Notes on a nanobody against UPF0235 protein GX659_03485

The target is the bacterial protein UPF0235 protein GX659_03485, which may be shown here as a single domain.

Target sequence: MDLNFRKTSDGIVLNCRVTPRAKKSAIKGERLGVLQVALNAPPVDGKANEELIRLLSKSTGIPKSRILIIKGLAGRDKSVLFQGVTEKDLVFK

Starting nanobody, numbered in order along the chain: DVQLQASGGGSVQAGGSLRLSCVASQNILSAKIPGWYRQVPGSQRERVALIGDYNAQYAGSVEGRFTISRDNAKNSIYLQMNNLKPEDSAVYYCRAKGSSEYWGQGTQVTVSS

Nothing here was measured at the bench: the structures, and every judgement of binding drawn from them, are computed predictions.

The first mutant carries G52->A + Y54->F + N55->D, all in CDR2. It is far inferior by the score, so the starting sequence remains the working design. Before the change, the binder's Y54 packs among target residues G46, N49, E50, I53, I69 and L73, and its side chain hydrogen-bonds to E50 and to the backbone of G46. N55 packs on L68 and uses its side chain to bond to the backbone of I67 and I69, while G52 makes only light contact. In the mutant, none of these residues has a reliably predicted position. N55->D may contribute, since it puts a negative charge where a neutral amide had been bonding, but the three mutations cannot be separated.

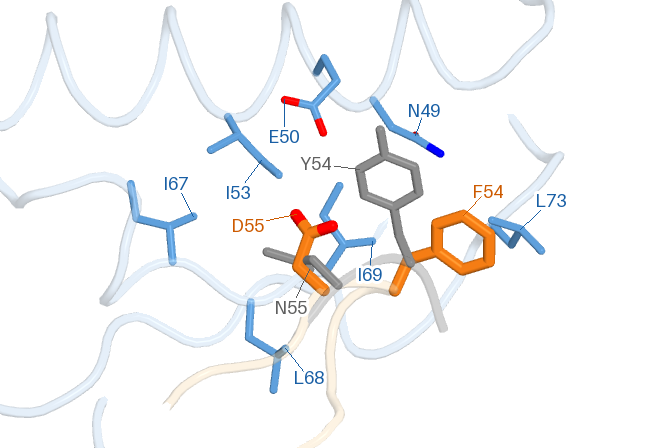
Close-up of Y54->F and N55->D laid onto the earlier design's pose, with the old side chains gray, the new ones orange and target residues N49, E50, I53, I67, L68, I69 and L73 blue. These views use one predicted model apiece and draw its polar contacts as dashes; some don't hold up in repeat predictions, and the text doesn't count them.

Next comes I51->S + G52->D + D53->F, again in CDR2 of the starting sequence. This mutant is expected to hurt badly, and the working design is unchanged. The binder's D53 pairs backbone to backbone with target I69, bonds through its side chain to the backbone of G72, and packs on I70, K71 and L73. I51 and G52 only graze the target. The prediction gives no dependable placement for the new residues. A likely factor is that phenylalanine cannot replace the side-chain hydrogen bond of D53.

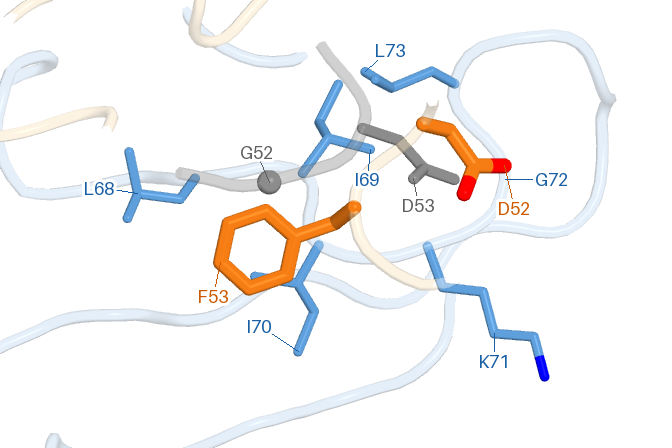
Close-up of G52->D and D53->F, with target residues L68, I69, I70, K71, G72 and L73.

Still on the starting sequence, the next mutant combines G52->K + Y54->W + Q57->L. By the score it is far inferior, and it is set aside. In the working design Q57, near the end of CDR2, packs on target R66, L68 and Q83 and bonds through its side chain to the backbone of R66. Y54 fills its pocket around I53 and L73. With the changes, the binding mode is no longer predicted with confidence. G52->K may be one source of trouble, because it puts a long, charged side chain where glycine had none.

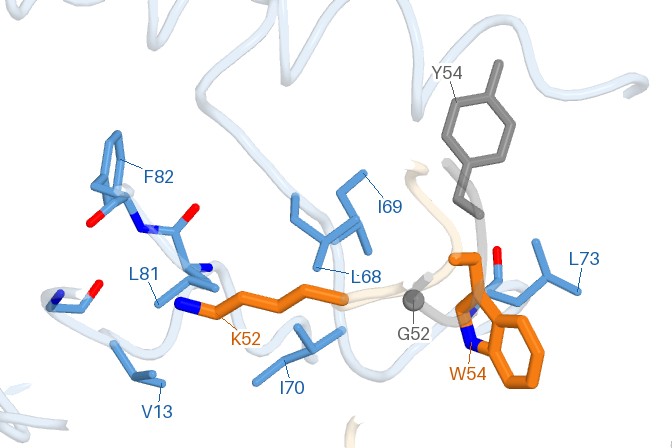
Close-up of G52->K and Y54->W laid onto the earlier design's pose, with target residues I12, V13, L68, I69, I70, L73, L81 and F82.

The combination L50->N + Y54->K + Q57->W follows. It too is expected to hurt badly, so the starting sequence stays in place. L50, at the start of CDR2, packs on target D10, and Y54 and Q57 make the contacts already described. None of the three replacements settles into a trustworthy position. Lysine at 54 could in principle attract E50, but it gives up the aromatic ring and brings a charge into a pocket lined partly by I53, I69 and L73, which may be a poor exchange.

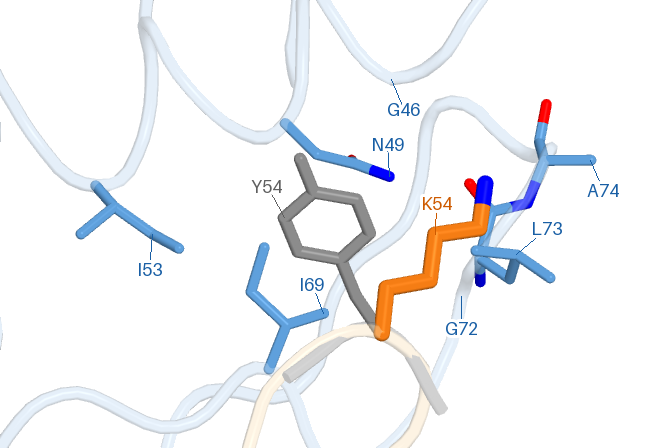
Close-up of Y54->K laid onto the earlier design's pose, with target residues G46, N49, I53, I69, G72, L73 and A74.

Another CDR2 mutant has L50->H + Y54->Q + N55->Y. It is far inferior by the score and is not kept. The contacts at stake are L50 against D10, the ring of Y54 in its pocket, and the side-chain bonds of N55 to the backbone of I67 and I69. The model cannot place the mutant's residues with confidence. N55->Y swaps a compact amide for a bulky ring, which probably cannot take over the same bonds.

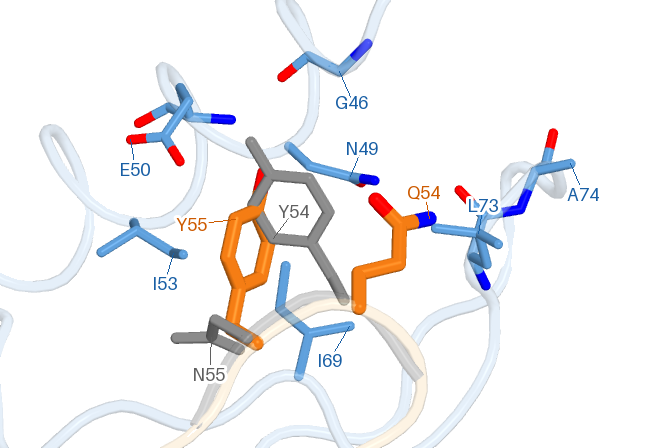
Close-up of Y54->Q and N55->Y laid onto the earlier design's pose, with target residues G46, N49, E50, I53, I69, L73 and A74.

The next mutant reaches into CDR1 with S30->D, joined by L50->N + Q57->D. It is inferior by the score, though less severely than the mutants before it, and the working design holds. Here the contacts can be read. S30 had lightly touched target K71, and D30 has no lasting contact. N50 loses the packing on D10 and only brushes L68 and Q83. D57 hydrogen-bonds to Q83 and packs on it, but gives up R66 and L68. The lost packing at 50 and 57 plausibly outweighs the one new bond.

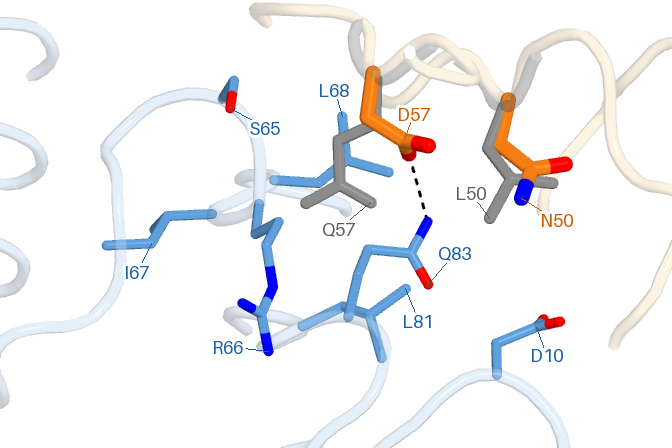
Close-up of L50->N and Q57->D, with target residues D10, S65, R66, I67, L68, L81 and Q83.

Now I33->V + D53->E + Q57->L are made on the starting sequence. This mutant is far superior by the score, and all three mutations enter the working design. V33, in CDR1, still packs on target I70. E53 keeps the backbone pairing with I69, and its side chain bonds to the backbone of L73 as well as G72. L57 loses the hydrogen bond to R66 but packs on S65, R66, I67, L68 and Q83. Elsewhere, framework R47 forms a salt bridge with D10, while Y54 loses its contacts with E50. The broader nonpolar contact of L57 may help, although no single mutation can be credited.

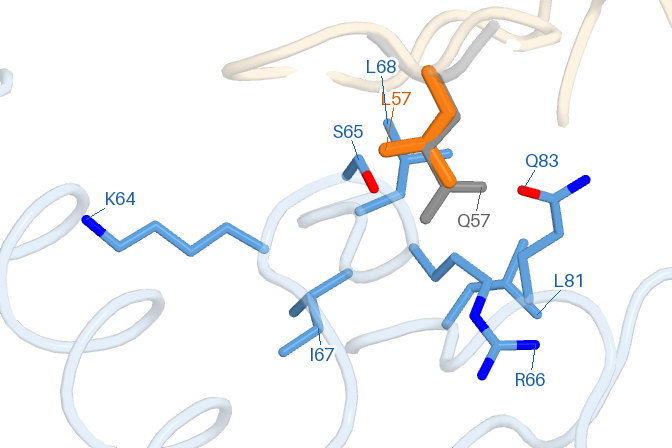
Close-up of Q57->L, with target residues K64, S65, R66, I67, L68, L81 and Q83.

From this new working design comes Y54->E + E101->Q. The pair is expected to hurt badly and is dropped. Y54 had been packing on G46, N49, I53, I69 and L73, and E101, in CDR3, lightly touched target S9. Neither new residue has a convincing predicted position. Glutamate brings a negative charge into a partly nonpolar pocket that also has E50 nearby, a likely mismatch.

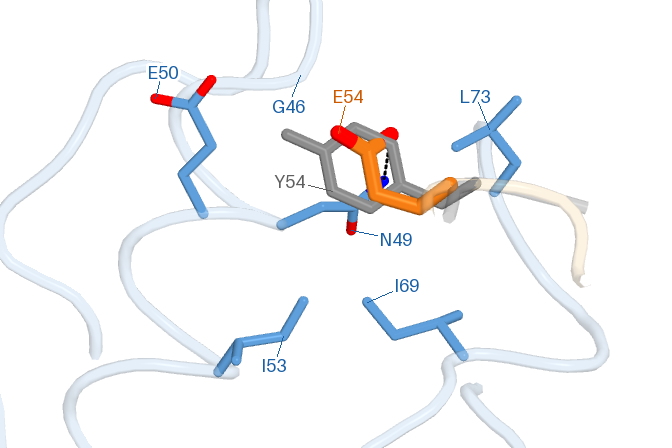
Close-up of Y54->E, with target residues G46, N49, E50, I53, I69 and L73.

The following mutant carries L29->T + A31->F in CDR1 and Y54->F in CDR2. It is superior by the score, and all three changes are carried forward. F54 loses the hydrogen bond to the backbone of G46 but keeps the whole packing surface and adds E50. T29 just reaches K71, and F31 has no steady contact. One cost is that binder K32 now lies near target R6, which has the same charge. The pocket seems to value the aromatic ring more than the hydroxyl, though the CDR1 changes may also matter. Y54->F was also in the first mutant, in different company.

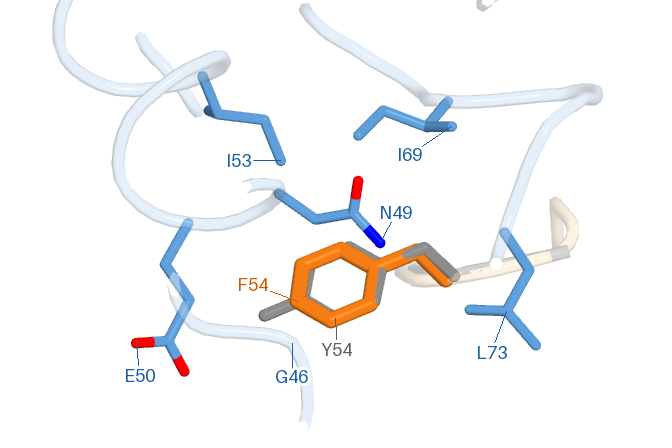
Close-up of Y54->F, with target residues G46, N49, E50, I53, I69 and L73.

Next, K32->R + L50->Y + R95->P touch all three CDRs. The mutant is inferior by the score, and the working design does not move. Y50 gains a hydrogen bond to D10 and packs on D10, L81 and Q83, where L50 had only light contacts. R32 merely skims R6 and I70. P95, in CDR3, loses the salt bridge that R95 made with D10. Losing that charge pair may cost more than Y50 brings in.

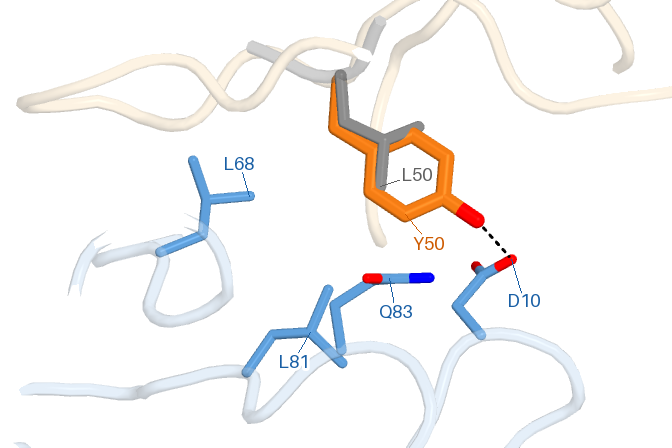
Close-up of L50->Y, with target residues D10, L68, L81 and Q83.

The pair N55->V + K97->R is tried next. It is far inferior by the score and goes no further. N55 had bonded through its side chain to the backbone of I67 and I69, and K97, in CDR3, had bonded to S9. The mutant's interface is not predicted reliably. Valine has no side-chain group for hydrogen bonding, so it cannot replace what N55 does. K97->R keeps the positive charge, but its effect is not isolated.

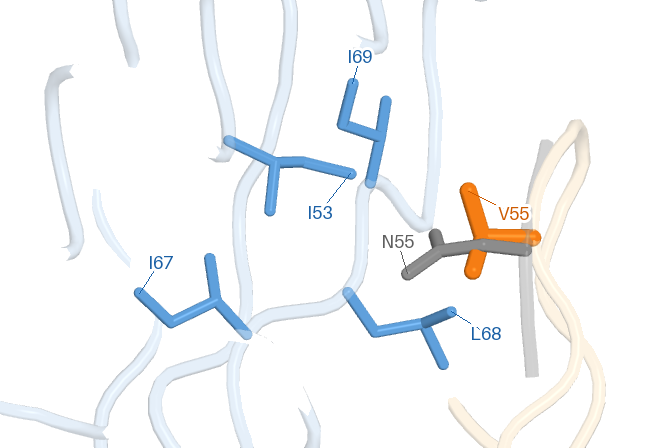
Close-up of N55->V, with target residues I53, I67, L68 and I69.

A bulkier set follows: V33->K + E53->W + N55->F. It is expected to hurt badly, and the working design stands. V33 had packed on I70, E53 had bonded to the backbone of G72 and L73 and formed a salt bridge with K71, and N55 had held the backbone of I67 and I69. No firm placement survives for any of them. Tryptophan and phenylalanine cannot replace those polar side-chain bonds, which is a reasonable, if partial, explanation.

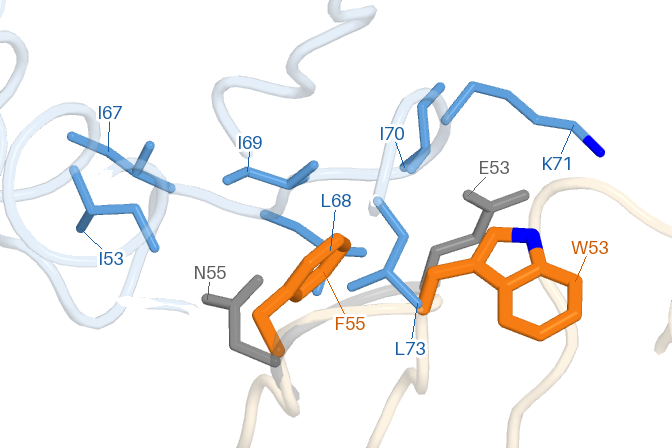
Close-up of E53->W and N55->F laid onto the earlier design's pose, with target residues I53, I67, L68, I69, I70, K71 and L73.

The next mutant is L50->R + F54->L. By the score it is far inferior, and neither mutation is kept. R50 gains a salt bridge with D10 and a hydrogen bond to Q83, yet framework Y37 loses its own bond to D10. L54 packs on N49, I69 and K78 but gives up G46, E50, I53 and L73. Leucine is smaller than phenylalanine and has no ring, so it probably fills the pocket less well.

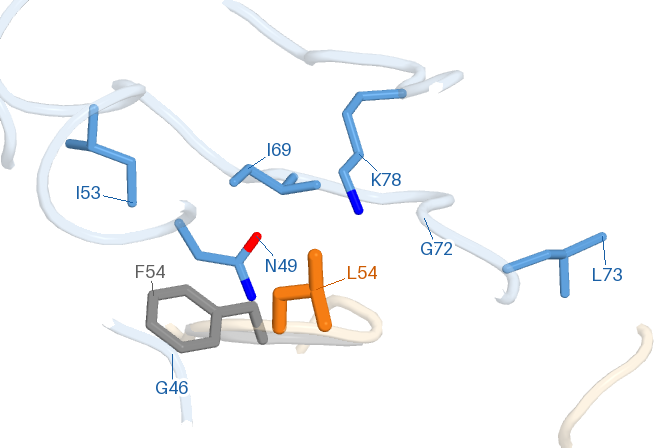
Close-up of F54->L, with target residues G46, N49, I53, I69, G72, L73 and K78.

Then come V33->L + G52->P. The mutant is expected to hurt badly, and the working design is kept. V33 had packed on I70, and G52 had only grazed L68, I69 and I70. Neither replacement is placed with any certainty. Proline restricts the backbone far more than glycine does, which may disturb CDR2, but V33->L cannot be ruled out as a contributor.

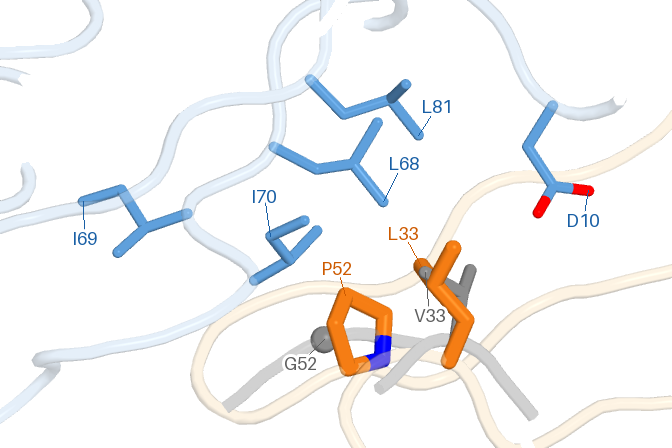
Close-up of V33->L and G52->P, with target residues D10, L68, I69, I70 and L81.

G52->A + F54->L + N55->D is next. This combination is far inferior by the score and is discarded. It puts at risk the ring packing of F54 and the side-chain bonds of N55, and the prediction shows no reliable substitute for either. A smaller side chain at 54 and a new charge at 55 are both plausible causes.

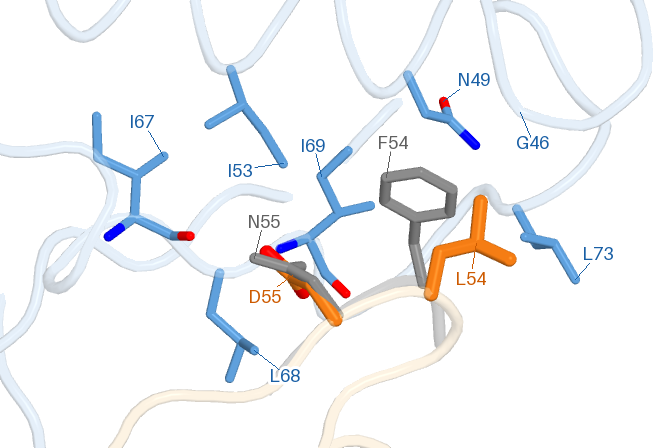
Close-up of F54->L and N55->D laid onto the earlier design's pose, with target residues G46, N49, I53, I67, L68, I69 and L73.

Returning to CDR1, the next mutant has S30->N + P34->L. It is superior by the score, and both mutations join the working design. Neither position has steady contact with the target, before or after. The recorded gains lie elsewhere: K32 packs on I70, and R95 adds a hydrogen bond to S9 beside its salt bridge with D10. How the two mutations might lead to these gains is not clear from the contacts.

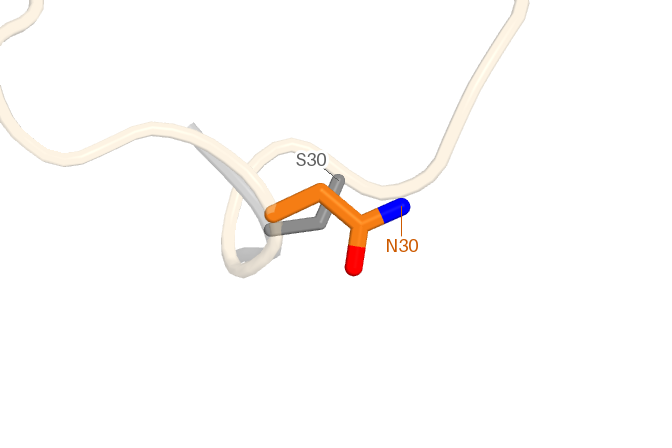
Close-up of S30->N, with no target residue close enough to be drawn.

On this working design, G52->T + E53->D + A56->P are made in CDR2. The mutant is far inferior by the score, so E53 and its neighbors stay. T52 gains packing on L68 and I70 and a side-chain bond to the backbone of I69. D53, however, loses all steady contact, including the pairing with I69, and F54 no longer packs on G46 or N49. The shorter acid may reach less well here, but D53 did make contact in the starting sequence, so its neighbors probably matter too.

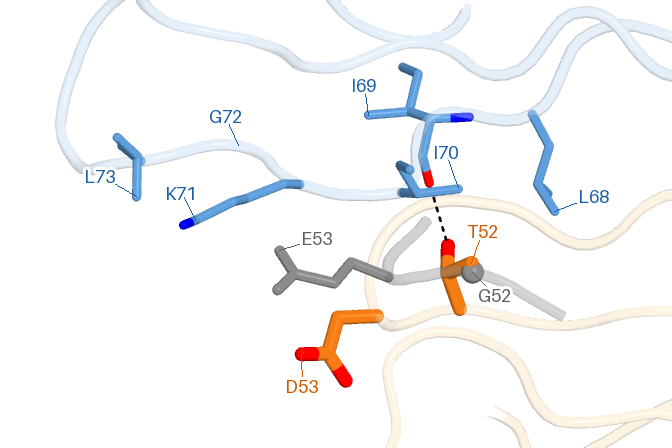
Close-up of G52->T and E53->D, with target residues L68, I69, I70, K71, G72 and L73.

The mutant L50->F + F54->L + R95->Y comes next. It is expected to hurt badly, and the working design is left as it was. F50 packs on D10 and Q83, and Y95 packs on D10 and hydrogen-bonds to it. But Y95 loses the salt bridge with D10 and the bond to S9, while L54 gives up G46, E50 and I53. Tyrosine carries no positive charge to pair with D10, so its new contacts may be weaker compensation.

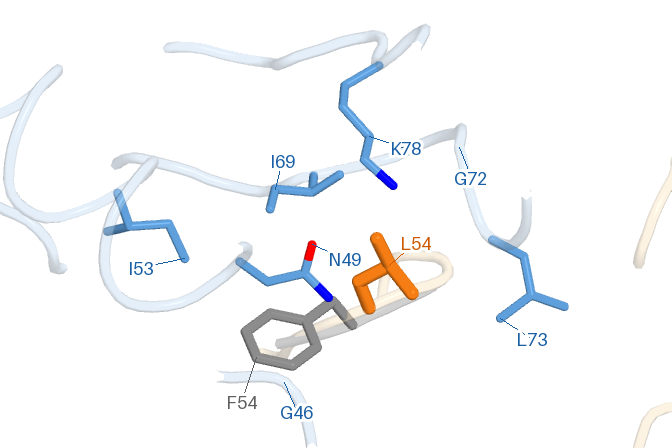
Close-up of F54->L, with target residues G46, N49, I53, I69, G72, L73 and K78.

The best design overall is therefore the one that gained S30->N + P34->L. Relative to the start it carries L29->T + S30->N + A31->F + I33->V + P34->L + D53->E + Y54->F + Q57->L, and it is far superior by the score.

Final sequence: DVQLQASGGGSVQAGGSLRLSCVASQNITNFKVLGWYRQVPGSQRERVALIGEFNALYAGSVEGRFTISRDNAKNSIYLQMNNLKPEDSAVYYCRAKGSSEYWGQGTQVTVSS

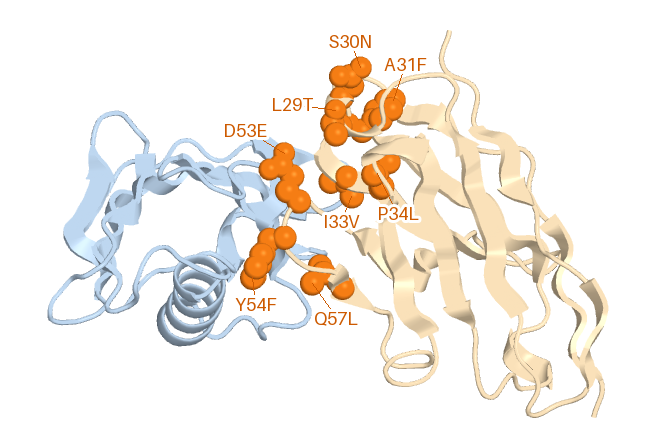
The whole final complex, with the target pale blue, the binder pale orange and the side chains that differ from the start shown as orange spheres.

What the predictions favor is a CDR2 that lies along target residues 67 to 73, supported by charge at D10. Position 53 favors an acid that bonds to the backbone of G72 and L73; the aromatic replacements fail, and the return to aspartate fails in company. Position 54 favors an aromatic ring in the pocket formed by G46, N49, E50, I53, I69 and L73. Phenylalanine serves well there, while leucine, glutamine, lysine and glutamate all appear in losing mutants, as does tryptophan in its one combination. Position 55 should stay asparagine, since aspartate, tyrosine, valine and phenylalanine all accompany large losses.

Position 57 can be leucine, which spreads over S65 to L68 and Q83, although it also appears in one losing combination. Position 95 favors arginine, paired with D10; proline and tyrosine both lose that salt bridge. Glycine at 52 is best left alone, because every mutant that changes it does far worse, though never by that change alone. Leucine at 50 is also the safer choice: its replacements sometimes gain contacts with D10 or Q83, but never in a mutant that improves. At 33, a small nonpolar residue against I70 is favored over lysine, with leucine doubtful. The CDR1 changes at 29, 30, 31 and 34 accompany gains, but their contacts do not show why, so they are weaker guides than the CDR2 pattern.